Editing a nanobody against a bacterial NRDE family protein

The target, a bacterial NRDE family protein: MCLISLNWRAHARYELVLVANRDEFHHRPTAAADWWADAPDVFGGRDLSQGGGWLAVSRQRRLAAVTNVRRMVQPDANAPSRGALVADFMRSTQSAAEFAKRLRGRADAYAGFNLLLYDGESLLYTTNHDGFHSERLTPGIHAVSNASLDTPWPKLVRLRDRMSSWTEQAQTDDAALFAALADDQIADDAALPDTGVGLELERLLSPAFIRGPQYGTRACSVIALSTDGTLQFSERRFGPGGSALGETRESFSTILRS

The starting nanobody, numbered sequentially along its chain: QVQLQESGGGLVQAGDSLRLSCTTSGSTDGILAVGWFRQAPGEEREFGASIDFDGDTEYADSVKGRFTISRDNAKNTVYLQMNSLKAEDTAVYYCAAGKPSSSTTPELYQYWGQGTQVTVSS

A model of the two together, with the target as the first chain:
């Protein structure tokens, strides 16, 4: 997962709206969003190579999402999959804060990550980038890509601004949100981050929607949790060059558990 | 042009550890992945481990839990830490880099090192 924007308790109709792009190698085995066979109350895509996920929701009104942090230096240890963090939280009944507290002792074993955890009451941002820390998100518009929360990379700013406009106009149709996720504008070289991957790759990775022949956007997702507890999950899938591969839409009522 | 140089091979005892290095020179722009492959005498080149630009790793089942791949972009170096070595780990180890569409398929890597010998005596 490479880009998320969200509306947290800032829309009259919704408790949470989250939009996300998962960028990945096209050959990496991936299951479309569905109910998880090993956790039947959990809904989301699956990484069939590592067995984890990147974005999942549940009937118990839980949500987890993860982005990778691009670092100049990667850890020297045999790192567990960052997608396992999503699965671990979604299978657990822990609060977001308790999960993050327990994660602190093992976070350095992972490659760099940003983790969003919703437990039905709080939305928590947790990262191991520039030291382990967690924060409860305040109501408003937030975004994260492959650096810290709200780091103003060109794609992040463009997506966050469109989420803000969608919210201010009190929109409820997801067409504008999917259009924002489809933004394939490559940033000017002067605006590119330097994450140590070189200029060619910084350009390729700069838009919200990536169209590389080996690597690109595999899924665009829109999640909307209404204030009445109804959750909508929409996933559009893509192959090489951004070729459409299908769509999944799911809607269900959630039950808050203590 | 990209050039790869392996180092750190040698003769060790079973149960020992060894660390291989792969240093990249020339233009590294656009490299999506670096992989370690190995070839025992009379056998095909076999996938060992890979690391992509995003820090995601993949391991062959035969080495998972014993080998660790890591990357230092500031030094243009990829490391393979090999622990708990076994006699069957005896091989020439090759570093490969490029834009592979599958990280485990040696034919999809554009650039190759010359190899370094690892010999594990029982």
């Amino acid at each position: 997962m490479c880009l998320i924007s969200l509306n947290w308790r800032a829309h009259a109709r919704y408790e949470l709206v989250l939009v996300a792009n998962r960028d990945e190698f096209h050959h990496r085995p991936t299951a479309a969003a569905d109910w998880w066979a090993d956790a039947p109350d959990v809904f989301g895509g699956r990484d069939l190579s590592q067995g984890g996920g990147w974005l999942a929701v549940s009937r118990q009104r839980r949500l987890a999402a993860v982005t990778n942090v691009r670092r100049m230096v990667q850890p020297d240890a045999n790192a567990p999959s960052r997608g396992a963090l999503v699965a671990d939280f979604m299978r657990s009944t822990q609060s977001a804060a308790e999960f993050a507290k327990r994660l602190r002792g093992r976070a350095d074993a992972y490659a760099g990550f940003n983790l969003l955890l919703y437990d039905g009451e709080s939305l928590l941002y947790t990262t191991n980038h520039d030291g382990f820390h967690s924060e409860r998100l305040t109501p408003g518009i937030h975004a994260v890509s492959n650096a810290s929360l709200d780091t103003p990379w060109p794609k992040l700013v463009r997506l966050r601004d469109r989420m803000s406009s969608w919210t201010e106009q009190a929109q409820t149709d997801d067409a504008a949100l999917f259009a924002a996720l489809a933004d394939d504008q490559i940033a000017d070289d002067a605006a590119l981050p330097d994450t140590g991957v070189g200029l060619e790759l910084e350009r390729l990775l700069s838009p919200a929607f990536i169209r590389g022949p080996q690597y690109g956007t595999r899924a665009c997702s829109v999640i909307a949790l209404s204030t009445d507890g109804t959750l909508q999950f929409s996933e559009r899938r893509f192959g090489p060059g951004g070729s459409a591969l299908g769509e999944t839409r799911e809607s269900f009522s959630t039950i808050l558990r203590s | 042009q990209v050039q790869l140089q392996e180092s750190g091979g040698g003769l060790v005892q079973a149960g020992d550890s060894l660390r291989l290095s792969c240093t990249t020179s020339g233009s590294t722009d656009g490299i999506l992945a670096v992989g370690w492959f190995r070839q025992a005498p009379g056998e095909e080149r076999e996938f060992g481990a890979s690391i992509d630009f995003d820090g995601d790793t993949e391991y062959a089942d035969s080495v998972k839990g014993r080998f660790t791949i890591s990357r230092d972009n500031a030094k243009n170096t990829v490391y393979l830490q090999m622990n708990s070595l076994k006699a069957e780990d005896t091989a020439v180890y090759y570093c490969a880099a490029g834009k592979p569409s599958s990280s485990t398929t040696p034919e999809l890597y554009q650039y190759w090192g010359q190899g370094t010998q690892v010999t594990v005596s029982s």

All structures and effects on binding described here were computed, not measured.

The first design carried Ser101Arg in CDR3, where the serine's backbone hydrogen-bonded to the target's His27. The result was a predicted loss, and the parent sequence was kept. No reliable binding arrangement emerged, perhaps because the long, charged arginine could not be accommodated so near the target.

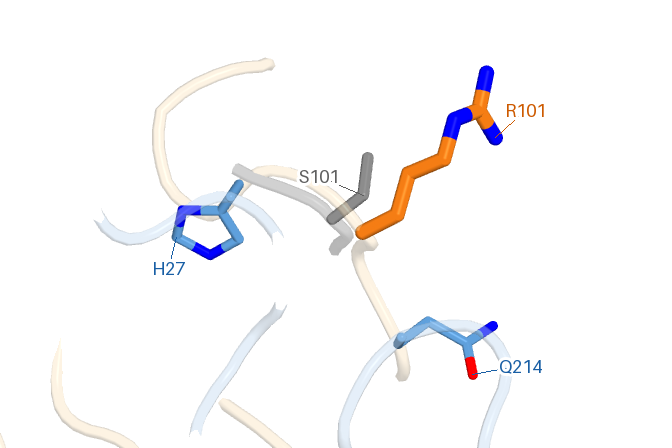
Ser101Arg near the target's His27 and Gln214, with the old side chain gray, the new one orange and target residues blue. Here and below, any dashes link polar atoms that lie close in one sampled model; the description keeps to bonds found in a majority of the models.

Tyr59Ser replaced a CDR2 residue that only grazed the target's Asn78. Predicted binding was essentially unchanged, so the parent sequence stayed. Serine made no consistent contact, suggesting that the aromatic ring had contributed little at this edge of the interface.

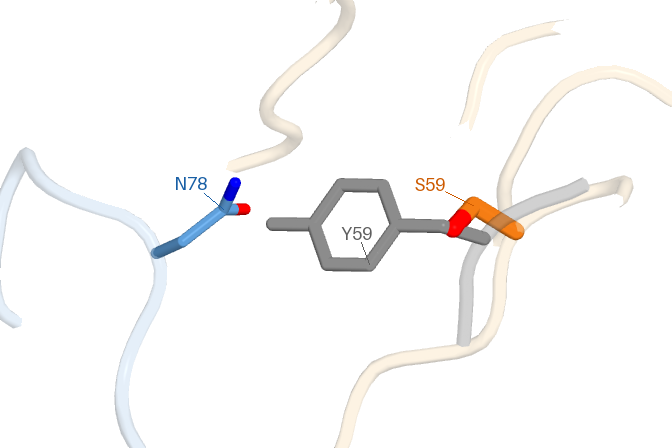
Tyr59Ser beside the target's Asn78.

Pro106Gly changed a CDR3 residue that had no regular contact with the target. It brought a large predicted gain and became the parent sequence. Glycine only brushed the target's Pro213 and Gln214, but the whole binder shifted. Hydrogen bonds formed from its Gly30, Asp56 and Glu58 to the target's Val197, Asn68 and His27, respectively, while its Asp29 lost bonds to the target's backbone at Leu199 and Glu200. Proline restricts backbone shape and glycine frees it, so the loop probably relaxed enough to let distant residues settle better.

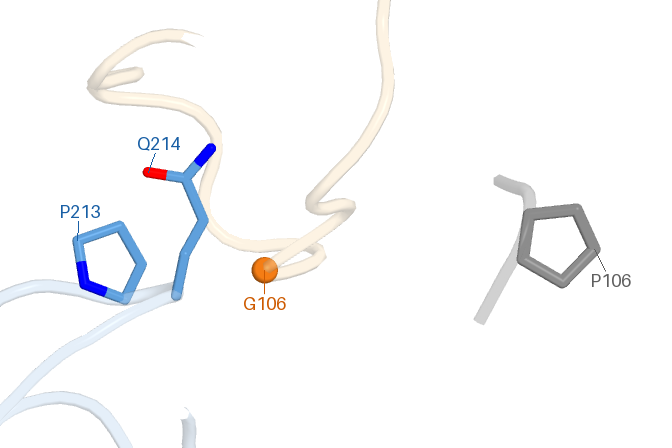
Pro106Gly, with the two binders superimposed, near the target's Pro213 and Gln214.

Ser103Val, also in CDR3, altered a residue in faint contact with the target's Pro213. The prediction hardly moved, and the edit was not carried forward. Valine made the same faint contact, and the binder's Pro100 came to rest against the target's Glu200. The added hydrophobic surface apparently found little to bury itself against.

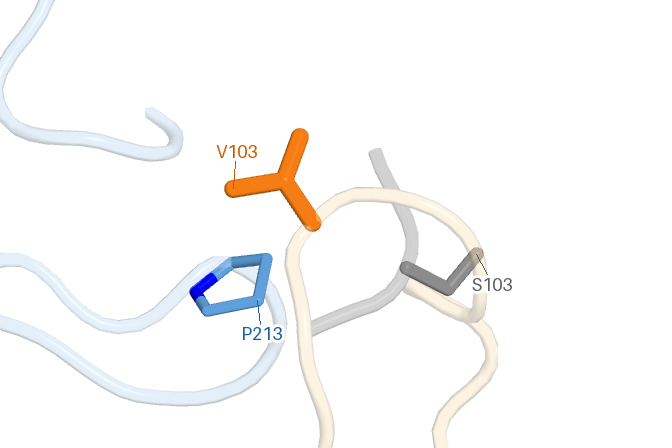
Ser103Val beside the target's Pro213.

In CDR1, Gly30Asn added a side chain to a residue that shared a backbone-to-backbone hydrogen bond with the target's Val197. A large predicted gain followed, making this design the parent sequence. Asparagine kept that bond, lay against the target's Gly198 and Glu200, and hydrogen-bonded to the backbone of Leu199, Glu200 and Leu201. These residues begin a target helix, and a helix's first turn has backbone NH groups without partners. The asparagine's amide oxygen likely satisfied them, capping the helix from across the interface.

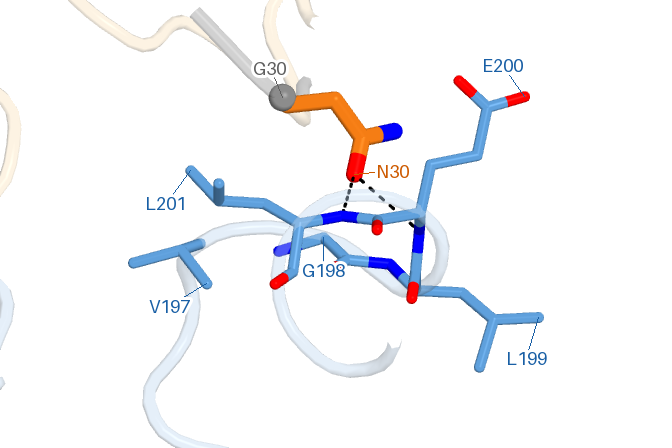
Gly30Asn beside the target's Val197 through Leu201.

Ser101Thr returned to the CDR3 serine, whose backbone now bonded to the target's Gln214. The predicted loss was large, and serine was retained. The complex could not be modelled with confidence. Since arginine had also failed here, the position may have little room for anything larger than serine, even an extra methyl group.

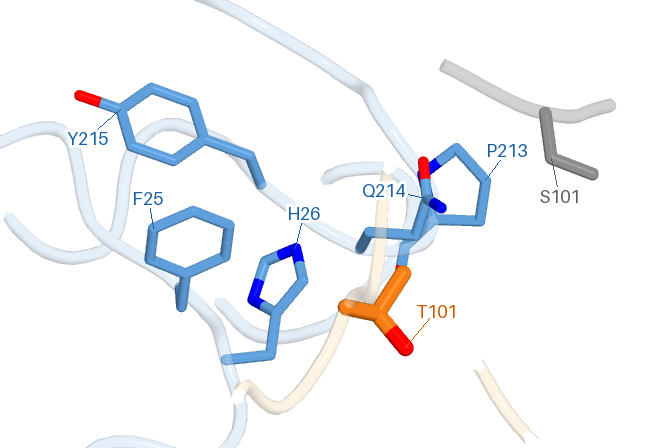
Ser101Thr, laid onto the parent's pose, near the target's Phe25, Pro213 and Gln214.

Phe53Pro replaced a CDR2 ring nestled among the target's Arg70, Leu201, Leu205 and Tyr215. This design was set aside after a large predicted loss. It had no dependable placement on the target. Proline probably left the largely hydrophobic pocket unfilled, and may also have distorted the loop.

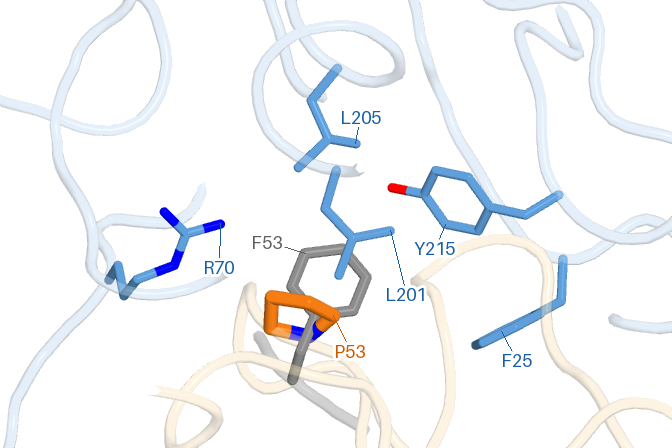
Phe53Pro among the target's Phe25, Arg70, Leu201, Leu205 and Tyr215.

Asp52Glu lengthened a CDR2 side chain that lay against the target's Phe25 and near the similarly charged Glu24. There was no appreciable predicted change, and the parent sequence stood. Glutamate kept both neighbors and reached a salt bridge with the target's Arg28, while the binder's Glu58 met the target's Ser49. An exposed salt bridge competes with water, which may explain why this one added so little.

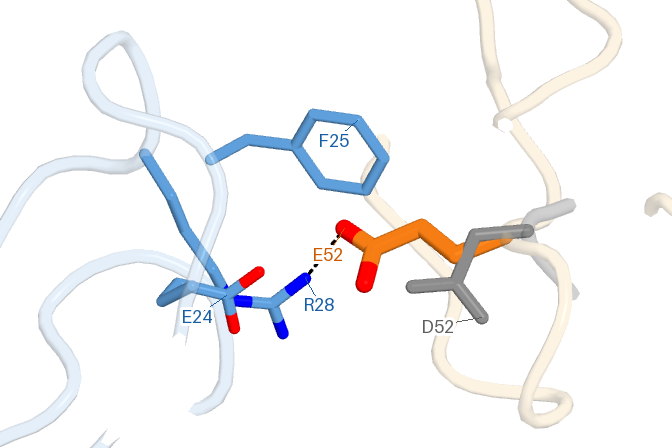
Asp52Glu near the target's Glu24, Phe25 and Arg28.

Asp52Trp put a large aromatic group in place of the same aspartate, beside the target's Glu24 and Phe25. It produced a large predicted loss and was dropped. Modelling gave no trustworthy complex. Although the edit removed a possible repulsion, the site seemed to accept either acid more readily than a bulky, rigid ring system.

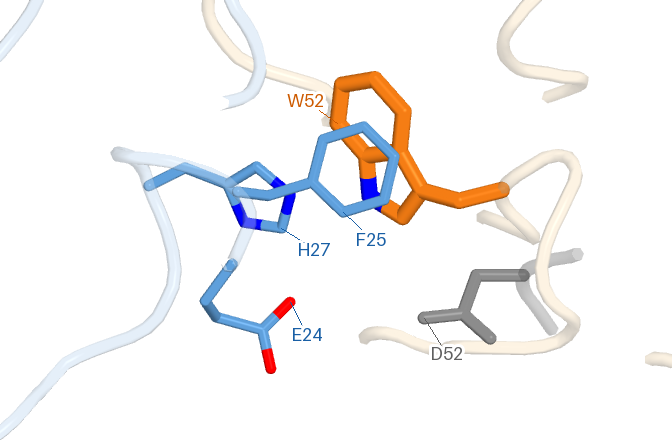
Asp52Trp near the target's Glu24, Phe25 and His27.

Asp56Lys reversed the charge of a CDR2 residue that sat near the target's Glu24, hydrogen-bonded to Asn68 and formed a salt bridge with Arg82. The outcome was a large predicted loss, leaving the parent sequence in place. No convincing arrangement was found. Lysine could replace neither the aspartate's accepting oxygens nor its attraction to the arginine, and these presumably mattered more than the nearby negative charge.

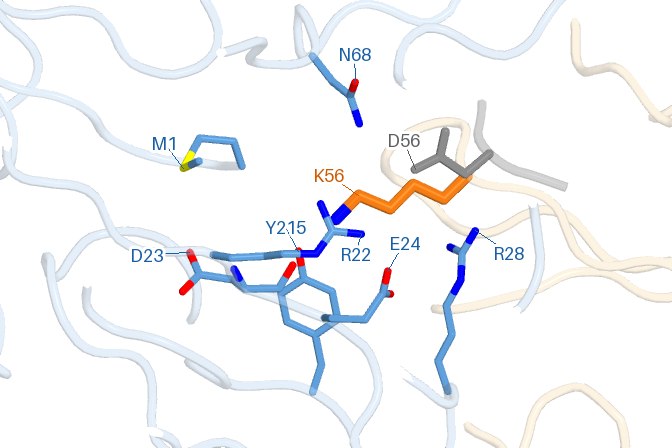
Asp56Lys near the target's Arg22, Glu24, Arg28 and Asn68.

Phe53Leu placed a smaller hydrophobic residue in CDR2, where phenylalanine contacted the target's Arg70, Leu201, Leu205 and Tyr215. A large predicted loss ruled it out. Leucine only skimmed the first three and no longer reached Tyr215. The binder's Thr57 also lost a hydrogen bond to the target's Gln50, and new contacts, including a salt bridge from its Asp54 to the target's Arg70, did not compensate. Together with the proline result, this suggested that the pocket needed the size and flat shape of the ring.

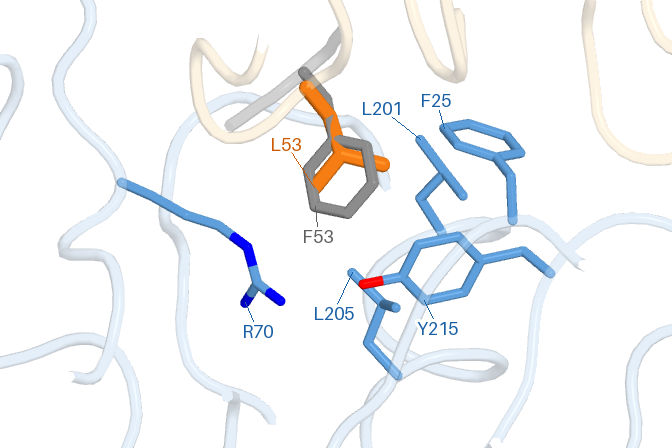
Phe53Leu among the target's Phe25, Arg70, Leu201, Leu205 and Tyr215.

Ser103Thr revisited the CDR3 serine that lightly touched the target's Pro213. The design showed a large predicted loss and went no further. Threonine lay against the target's Phe25 in a repositioned complex. The binder's Glu58 gained a salt bridge to the target's Arg28, but its Asn30 lost contacts with the target's Val197, Gly198 and Leu199. Disturbing the helix cap may have been the cost. The contacts did not explain why threonine caused this when the similarly shaped valine had been tolerated, though in an earlier parent sequence.

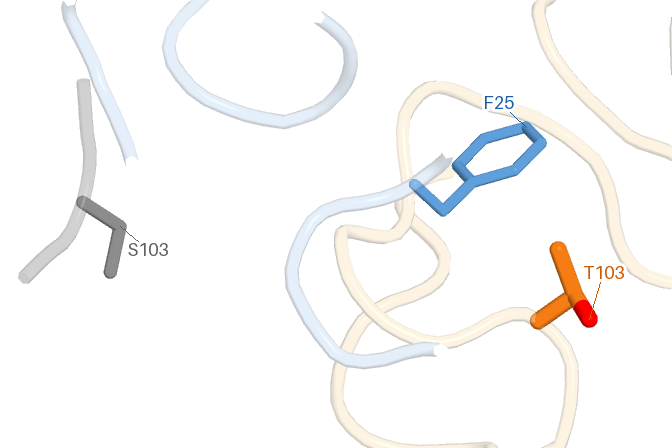
Ser103Thr, with the two binders superimposed, beside the target's Phe25.

Asn30Gln lengthened the CDR1 residue that engaged the target from Val197 to Leu201. It gave a predicted loss, so asparagine stayed. Glutamine still lay against the target's Gly198 and Glu200 and bonded to the backbone of Glu200 and Leu201, but the bonds to Val197 and Leu199 disappeared. The extra methylene probably pushed the amide out of its best capping position.

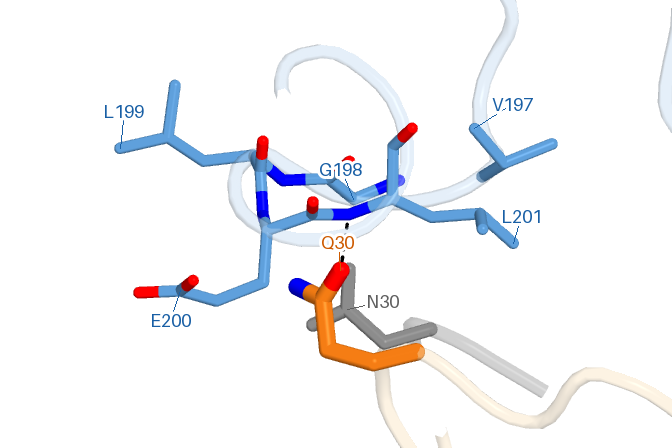
Asn30Gln beside the target's Val197 through Leu201.

Asn30Ile exchanged the same amide, bonded to the start of the target helix, for a hydrocarbon. Here the predicted loss was large, and the parent sequence was again kept. Isoleucine leaned on the target's Glu200 and Leu201 without any hydrogen bonds, and the binder's Ser101 lost its bond to the target's Gln214. Nonpolar contact appeared to be a poor substitute for pairing with exposed backbone.

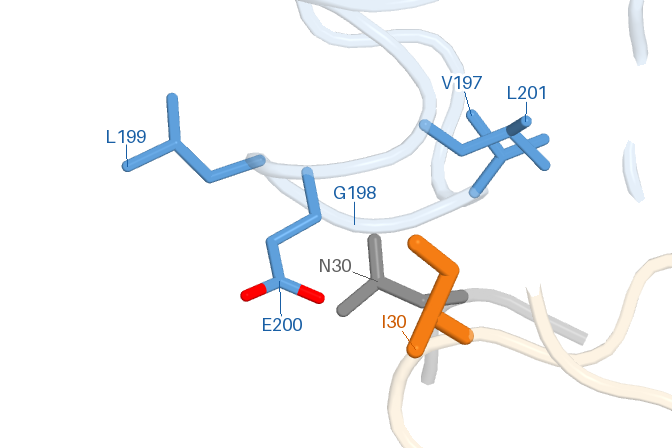
Asn30Ile beside the target's Val197 through Leu201.

Asp54Tyr changed a CDR2 residue that pressed against and hydrogen-bonded to the target's Asn68, while its backbone bonded to the target's Arg82. With a large predicted loss, the edit was discarded. The binder's position became uncertain, plausibly because tyrosine was too large for this polar site and could not reproduce the aspartate's short reach to Asn68.

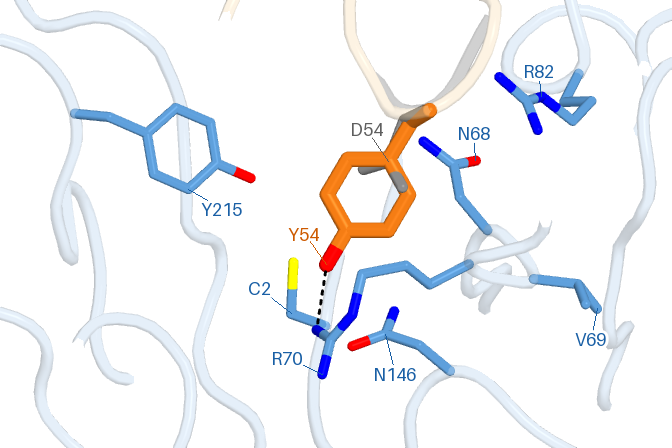
Asp54Tyr near the target's Asn68, Arg70, Arg82 and Tyr215.

Glu107Ser shortened a CDR3 residue whose backbone bonded to the target's Gln214. Predicted binding stayed about level, and the edit was not adopted. Serine made no lasting contact. The binder's Leu32 and Lys99 also let go of Gln214, while its Ser103 and Leu108 engaged it instead, an exchange that apparently balanced out.

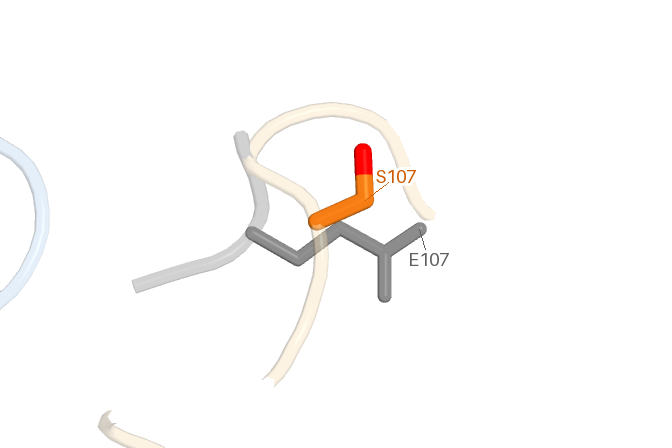
Glu107Ser, with no target residue close enough to be drawn.

Gly106Asp added a charged side chain where the CDR3 glycine brushed the target's Pro213 and Gln214. The design incurred a large predicted loss, and glycine was retained. Aspartate made no steady contact and the binder moved. Its framework gained contacts with the target's Asp76 and Asn78, while its Asn30 lost those with the target's Val197, Gly198 and Leu199. As both proline and aspartate fared worse than glycine, the loop likely needed glycine's backbone freedom or its small size.

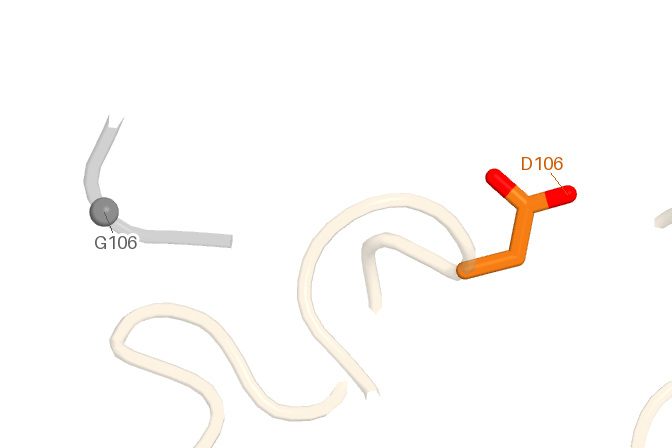
Gly106Asp, with the two binders superimposed and no target residue close enough to be drawn.

The best design overall carried Pro106Gly and Gly30Asn, and had a confidently modelled interface and a large predicted gain over the start: QVQLQESGGGLVQAGDSLRLSCTTSGSTDNILAVGWFRQAPGEEREFGASIDFDGDTEYADSVKGRFTISRDNAKNTVYLQMNSLKAEDTAVYYCAAGKPSSSTTGELYQYWGQGTQVTVSS

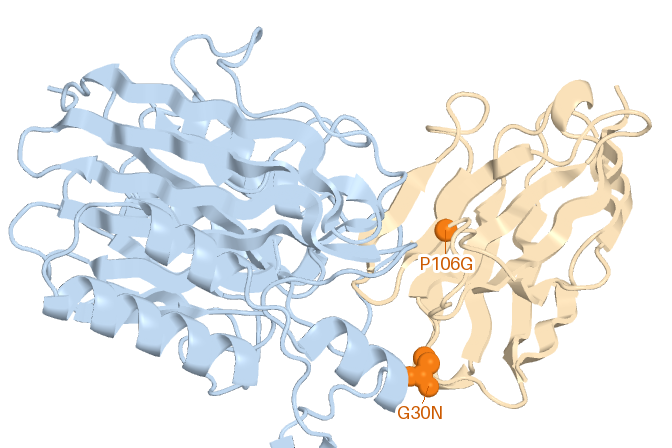
The whole final complex, with the target pale blue, the binder pale orange and the side chains that differ from the start as orange spheres.

The predictions favor a binder that meets three features of this target. The exposed backbone at the helix beginning with Leu199 calls for a short hydrogen-bond acceptor, best supplied here by the binder's Asn30. The pocket formed by the target's Arg70, Leu201, Leu205 and Tyr215 favors the aromatic ring of the binder's Phe53. The polar patch at the target's Asn68 and Arg82 suits the binder's short, acidic Asp54 and Asp56. Around these anchors, the predictions favor a CDR3 with Gly106 and a small Ser101, presenting its backbone to the target's Gln214.

They disfavor a longer or nonpolar residue at binder position 30, a smaller one at 53, bulky rings at 52 or 54, a positive charge at 56, enlargement at 101 or 106, and threonine at 103. Binder positions 59 and 107 tolerated serine and position 52 tolerated glutamate, but even a new salt bridge there brought no predicted gain.